Q: The target is the sulfurtransferase complex subunit TusB, from Gammaproteobacteria.

Target sequence: MATLYQLNAPYKLACCLKLLTATDRLVLIESAVALVVDTHFLKQLPVGLKVFALNDDLQARGLLNACPAAVQAISDTQWVAESLEADRVCSW

Starting minibinder sequence: SALEDIKRRLEALKEQLKEALAKFVNGAIDAEEVLGELRPIRREFRRVRAEAEKFPVLPEEISNLLDIIGISLALFMRIGEAQAERDRAARQ

In silico complex, binder last:
């Protein structure tokens, strides 16, 4: 079962990590997009987990160019598409 | 069964959302047209959700579908409304 996790604040990552698996997907939205510049962020994640960050939220914070290759910037419509393809969606 | 019928209707709504999204992303329909497709989908979703709420316990699969459709539809409606507003402003 593949769950799409939506994370809207950086401090919520610690609890979310307890649930994440390699078959899940993580979407960073709102202030959580700041995690893309956190040097420990990617190291904490399951190997193979797909990580997205919302393009508009990155752009609003001046982080679009700082987004590492391992994090894909996605549009709002790509966010809808990911929600529809998941087996379950979970907002933190 | 009533639950099997609810599940089948939710699966159909999910497919309708995917089809509307594909047309919108590909430019086959504009924002006003996609909102015209989404409103009847929202109406049917609300009816199916009301029927599902009559059951004290729902199968996890049905509960997951309700969440996926509810979240995706809310996001998609907001995207369409914002784009329709921009399109109207651009014509003025």
């Amino acid at each position: 079962m593949a769950t799409l996790y939506q994370l809207n604040a950086p401090y919520k990552l610690a609890c979310c990590l307890k649930l994440l698996t390699a078959t899940d997907r993580l979407v960073l939205i709102e202030s959580a997009v700041a995690l893309v510049v956190d040097t420990h962020f990617l190291k904490q994640l399951p190997v193979g987990l797909k990580v997205f960050a919302l393009n508009d939220d990155l752009q609003a914070r001046g982080l679009l160019n700082a987004c590492p290759a391992a994090v894909q910037a996605i549009s709002d419509t790509q966010w809808v598409a990911e929600s529809l393809e998941a087996d379950r969606v979970c907002s933190w | 069964s009533a639950l099997e019928d609810i599940k089948r209707r939710l699966e159909a709504l999910k497919e309708q959302l995917k089809e509307a999204l594909a047309k919108f992303v590909n430019g086959a329909i504009d924002a006003e047209e996609v909102l015209g497709e989404l409103r009847p989908i929202r109406r049917e979703f609300r009816r199916v959700r009301a029927e599902a709420e009559k059951f004290p316990v729902l199968p996890e699969e049905i509960s997951n579908l309700l969440d996926i459709i509810g979240i995706s539809l809310a996001l998609f409606m907001r995207i369409g409304e914002a784009q329709a507003e921009r399109d109207r402003a651009a014509r003025q």

All structures and binding effects here are computed, not measured.

Does a candidate with the binder substitutions Leu17→Ala and Phe76→Asn lose affinity for the target?

A: Yes, a large loss is predicted. In the starting design, Leu17 on helix 1 rests against target Leu84, and Phe76 on helix 3 against target Val80. The candidate has no reliable docked position. Removing hydrophobic surface from both helices is a plausible cause, though neither substitution can be singled out.

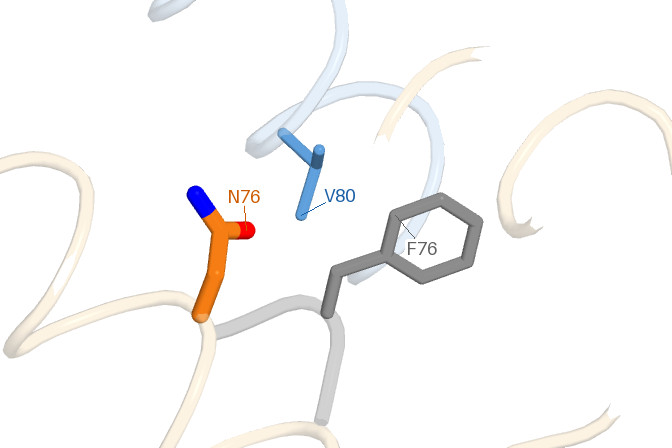
Phe76→Asn beside target Val80, with the old side chain gray, the new one orange and the target blue. Dashes in these pictures mark polar contacts in a single prediction; some don't hold up in repeat predictions, and the text doesn't count them.

Q: After Ile68→Tyr, does binding go down?

A: Yes, predicted binding drops sharply. Ile68, on binder helix 3, nestles against target Leu84, Asp87, Arg88 and Val89. With tyrosine there, no dependable binding arrangement emerges, suggesting that the ring is too big for the space.

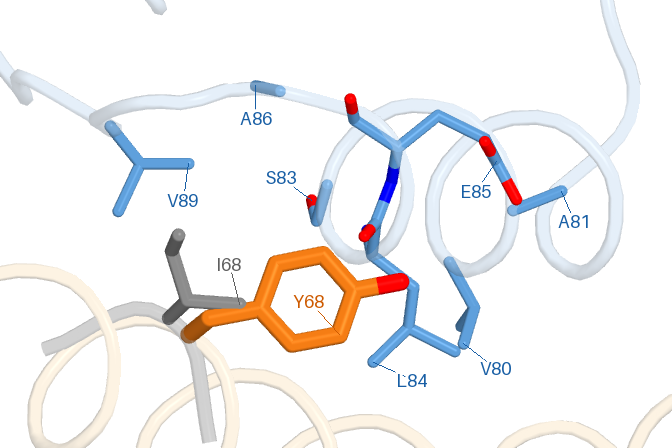
Ile68→Tyr laid onto the earlier design's pose, among target Val80, Ser83, Leu84 and Val89.

Q: I'm thinking about Asp67→Leu for the binder. Is it worth it?

A: Probably not; binding is predicted to fall. Aspartate and leucine alike only graze target Val89 from this spot on helix 3, so the contacts don't explain the decline.

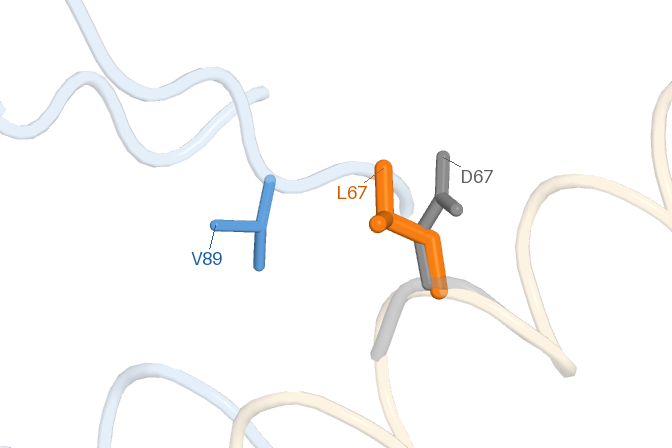
Asp67→Leu near target Val89.

Q: Can Ile68→Val be regarded as beneficial?

A: No, it is predicted to be inconsequential. The shorter side chain keeps target Arg88 but gives up Leu84, Asp87 and Val89, while binder Ser72 gains a hydrogen bond to target Ser83. These changes may offset each other. The starting design remains the current lead.

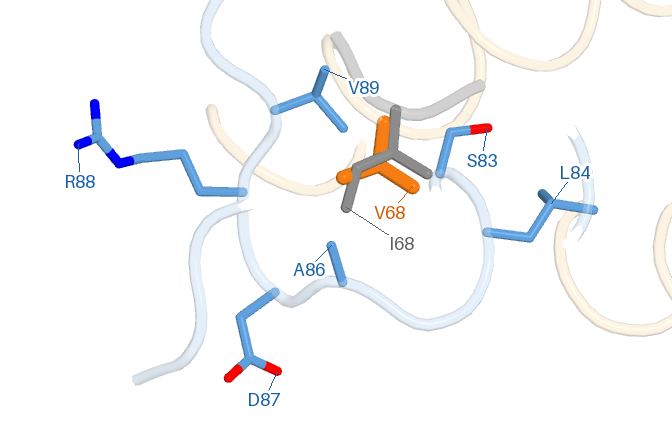
Ile68→Val with target Ser83, Leu84, Asp87, Arg88 and Val89.

Q: Before I order Lys14→Arg together with Ile68→Val, does the pair hurt binding?

A: No, it is predicted to help, and this candidate becomes the current lead. On binder helix 1, Lys14 lies against target Leu84 and hydrogen-bonds to its backbone. Arginine does the same and also reaches the backbone of target Glu85 and Ala86, as suits a guanidinium group able to donate hydrogen bonds in several directions. Binder Val68 and Ser72 behave as before. Since Ile68→Val alone changes little, arginine probably supplies the gain.

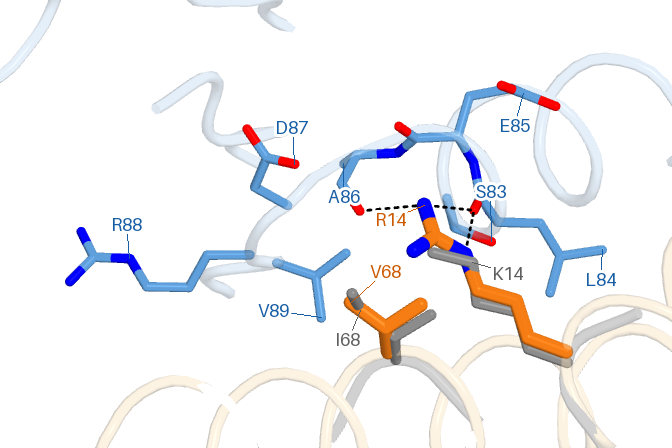
Lys14→Arg and Ile68→Val along the target stretch from Ser83 to Val89.

Q: Does the Ile79→Val candidate lose affinity?

A: No, modelled affinity is preserved, and the current lead stays. Ile79 on binder helix 3 touches target Asp76 and Thr77, whereas valine reaches only Asp76. That contact with the threonine appears dispensable.

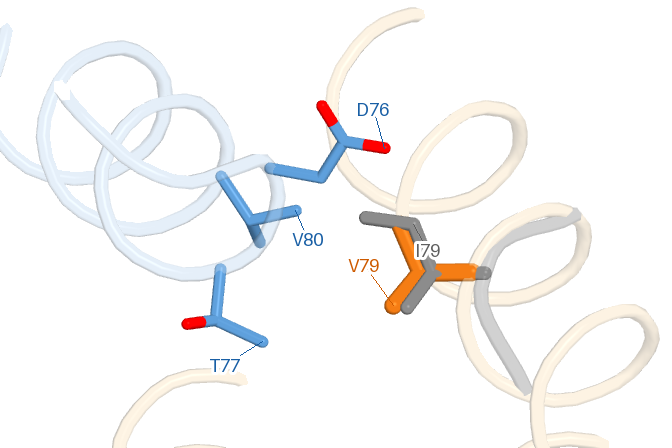
Ile79→Val beside target Asp76, Thr77 and Val80.

Q: With Ile69→Val and Ile79→Val together, does binding go down?

A: No, it is predicted to go up, so both join the current lead. Binder Val79 again keeps target Asp76 and lets go of Thr77. Position 69, also on helix 3, makes no lasting contact with the target as either residue. The previous candidate points to Ile69→Val, alone or in combination, as the source of the gain, but the contacts offer no mechanism.

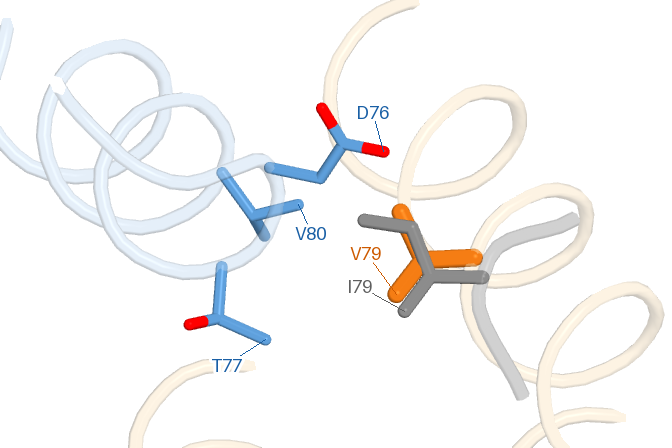
The Ile79→Val part of the pair, with target Asp76, Thr77 and Val80.

Q: Is Arg14→Leu with Val79→Arg worth trying?

A: Probably not; binding is predicted to fall steeply, and the candidate cannot be placed reliably on the target. Leucine cannot make Arg14's side-chain hydrogen bonds to the target backbone, and a long, charged arginine may fit poorly where valine meets target Asp76, despite the opposite charges. Either or both could be responsible.

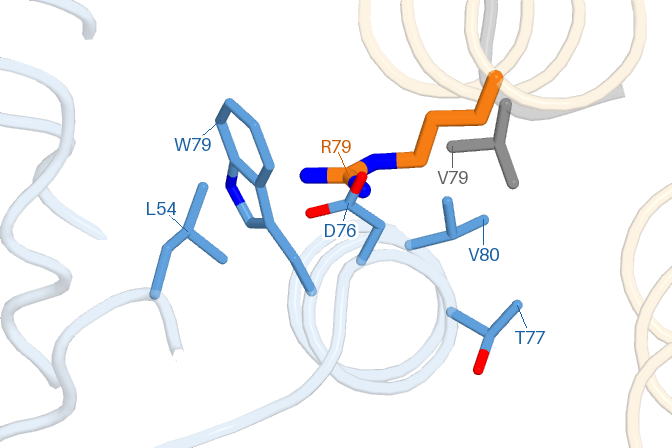
Val79→Arg laid onto the earlier design's pose, near target Leu54, Asp76, Thr77, Trp79 and Val80.

Q: Does Ile71→Met count as beneficial for engaging the target?

A: No, computed binding is about the same, and it is not kept. Ile71 on binder helix 3 touches target Val89, and methionine extends to Gln6 and Ser83 as well. The cost of ordering a flexible chain may cancel the extra reach.

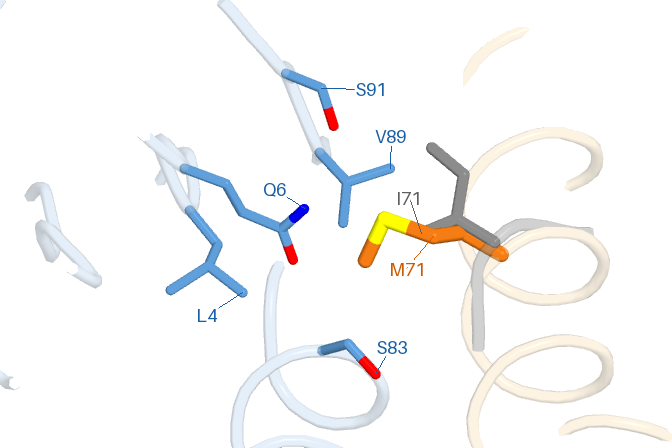
Ile71→Met among target Leu4, Gln6, Ser83, Val89 and Ser91.

Q: Before Ile71→Ser goes on the order sheet, does it hurt binding?

A: No, the prediction is essentially neutral, and the current lead is unchanged. Small, polar serine only brushes target Ser83 and Val89, which suggests that isoleucine's packing against Val89 contributes little.

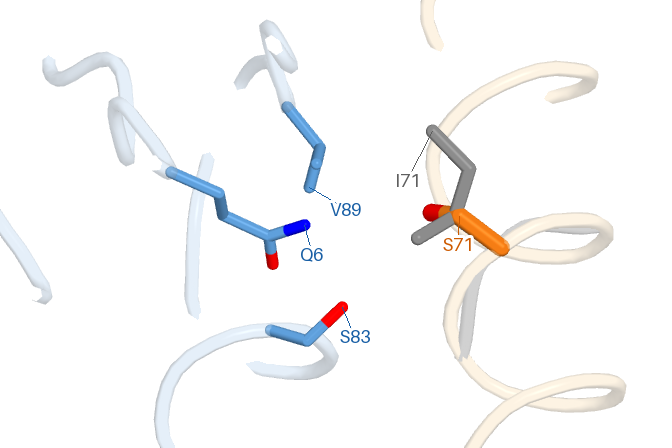
Ile71→Ser with target Gln6, Ser83 and Val89.

Q: Does a candidate carrying Arg14→Tyr and Ser72→Asn lose affinity?

A: Yes, a loss is predicted, and the binder shifts on the target. Arg14's backbone hydrogen bonds give way to a glancing contact between tyrosine and target Val89. Binder Ser72 bonds to target Ser83 and leans on Leu84, whereas asparagine bonds to target Gln6.

Elsewhere, binder Leu17 leaves target Leu84, binder Lys18 loses its salt bridge to target Glu85, and binder Leu21 trades target Thr77 for Leu84. New contacts from binder Asp67 to target Trp92 and binder Val68 to target Cys90 apparently don't compensate. The effects of the two substitutions can't be separated.

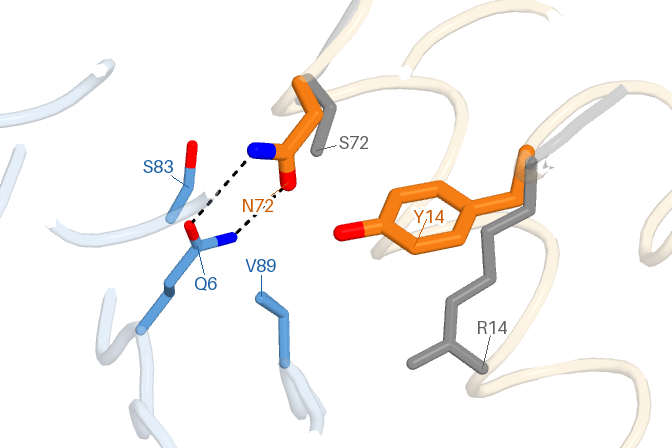
Ser72→Asn and Arg14→Tyr, with the old binder laid onto the new pose, near target Gln6, Ser83 and Val89.

Q: After Ile71→Phe, does binding go down?

A: No, predicted binding rises, making this the current lead. Phenylalanine keeps target Val89 and adds Gln6, Trp79 and Ser83. Methionine reaches much the same area without benefit, so the rigid ring and its contact with target Trp79 may be what matters. The gain comes even though binder Arg14 loses its hydrogen bonds to the target backbone.

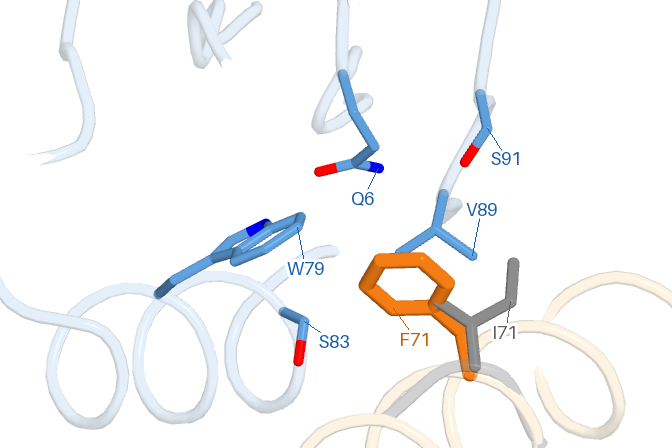
Ile71→Phe among target Gln6, Trp79, Ser83, Val89 and Ser91.

Q: I'm considering Phe71→His with Leu75→Glu. Is that worthwhile?

A: Probably not; far weaker binding is expected. Of phenylalanine's partners, histidine retains only target Val89. Leu75 on binder helix 3 covers target Trp79 and Val80; glutamate keeps Trp79, loses Val80 and hydrogen-bonds to target Ser83. Binder Ser72 loses its own bond to that serine, although it and Arg14 gain bonds to the target backbone. The pair probably suffers from putting polar groups on a largely hydrophobic patch.

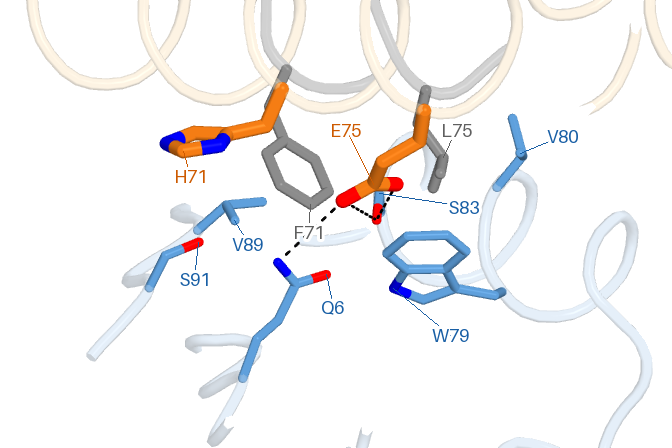
Phe71→His and Leu75→Glu with target Gln6, Trp79, Val80, Ser83 and Val89.

Q: Can Leu21→Phe with Val68→Met be regarded as beneficial?

A: No, it is predicted to be detrimental. Leu21 on binder helix 1 sits against target Thr77, Val80 and Ala81, and phenylalanine adds Leu84. Methionine at 68 meets target Val89 instead of Arg88. Meanwhile, binder Phe24 and Val25 come off target Thr77, and binder Arg14 exchanges its packing on target Leu84 for backbone hydrogen bonds. Extra bulk at either site may push neighbors out of place.

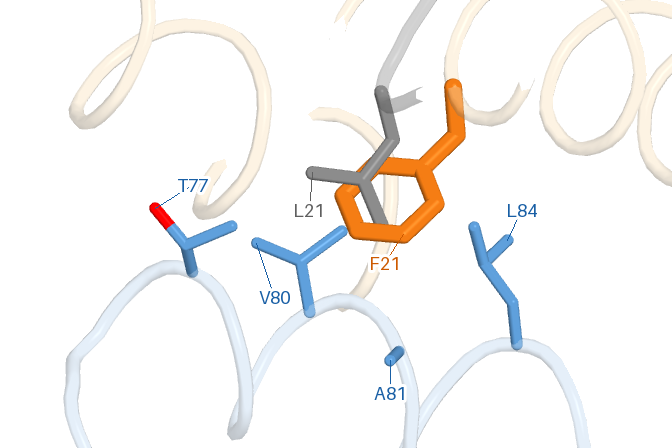
Leu21→Phe beside target Thr77, Val80, Ala81 and Leu84.

Q: Before I order Leu21→Trp with Ser72→His, do they hurt binding?

A: Yes, predicted binding suffers badly, and no trustworthy bound arrangement is found. In the current lead, Leu21 fits against target Thr77, Val80 and Ala81, and Ser72 against target Ser83 and Leu84. Both replacements are larger, so crowding at one or both sites is plausible.

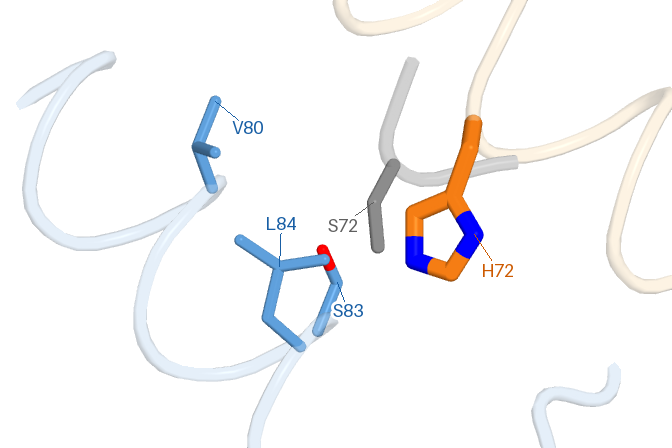
Ser72→His with target Val80, Ser83 and Leu84.

Q: Does the candidate with Lys18→Val and Leu21→Asp lose affinity?

A: Yes, modelled affinity falls a long way. Valine at 18 on helix 1 still touches target Leu84 but cannot form lysine's salt bridge to Glu85. Aspartate hardly reaches target Thr77, Val80 and Ala81, which leucine covers. Binder Arg14 regains a bond to the backbone of target Leu84, but the lost charge pairing and nonpolar packing together probably outweigh it.

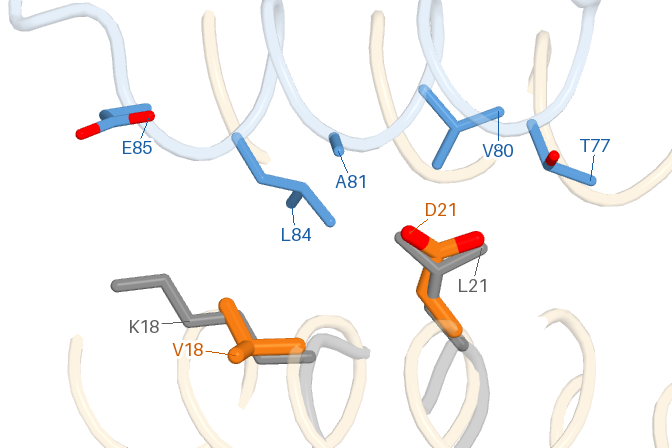
Leu21→Asp and Lys18→Val with target Thr77, Val80, Ala81, Leu84 and Glu85.

Q: After Phe55→Tyr and Asp67→Gly, does binding go down?

A: No, it is predicted to stay level, and neither is kept. Position 55 lies in a binder loop with no persistent target contact either way, and glycine at 67 skims target Val89 much as aspartate does. The earlier decline with leucine is therefore unlikely to come simply from losing the charge.

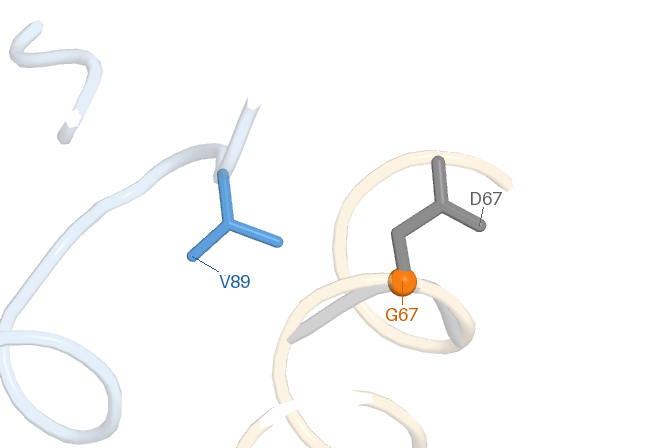
Asp67→Gly near target Val89.

Q: Which design comes out best overall?

A: The one carrying Lys14→Arg, Ile68→Val, Ile69→Val, Ile71→Phe and Ile79→Val. It is predicted to bind far better than the start, with a confidently modelled interface.

Its sequence: SALEDIKRRLEALREQLKEALAKFVNGAIDAEEVLGELRPIRREFRRVRAEAEKFPVLPEEISNLLDVVGFSLALFMRVGEAQAERDRAARQ

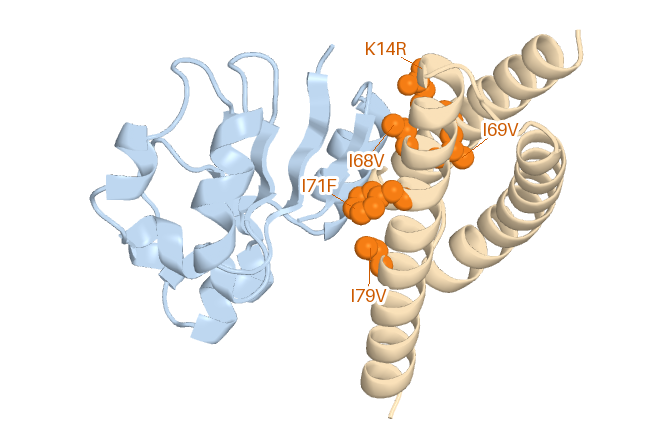
The whole final complex, with the target pale blue, the binder pale orange and the side chains that differ from the start as orange spheres.

Q: What does this target want from a binder?

A: The predictions favor close nonpolar packing along the target helix from Asp76 to Glu85 and the nearby strand residues. On binder helix 1, that means Leu17 against target Leu84, a medium-sized Leu21 over target Thr77, Val80 and Ala81, and Phe24 and Val25 against target Thr77. On helix 3, it means an aromatic Phe71 reaching target Gln6, Trp79, Ser83 and Val89, with hydrophobic Leu75 and Phe76 over target Val80. Compact valines suffice at binder positions 68 and 79, and valine is favored at 69 for reasons that remain unclear.

The favored polar residues on the binder are Lys18, paired with target Glu85, a small Ser72, bonded to target Ser83, and Arg14 beside target Leu84, though its hydrogen bonds come and go.

The predictions argue against tyrosine at binder position 68 and leucine at 67. On the less direct evidence of paired substitutions, they also disfavor extra bulk at 21 and 72, arginine at 79, replacing Arg14 or Lys18 with uncharged residues, and small or polar side chains in place of Leu17, Leu21, Leu75 and Phe76.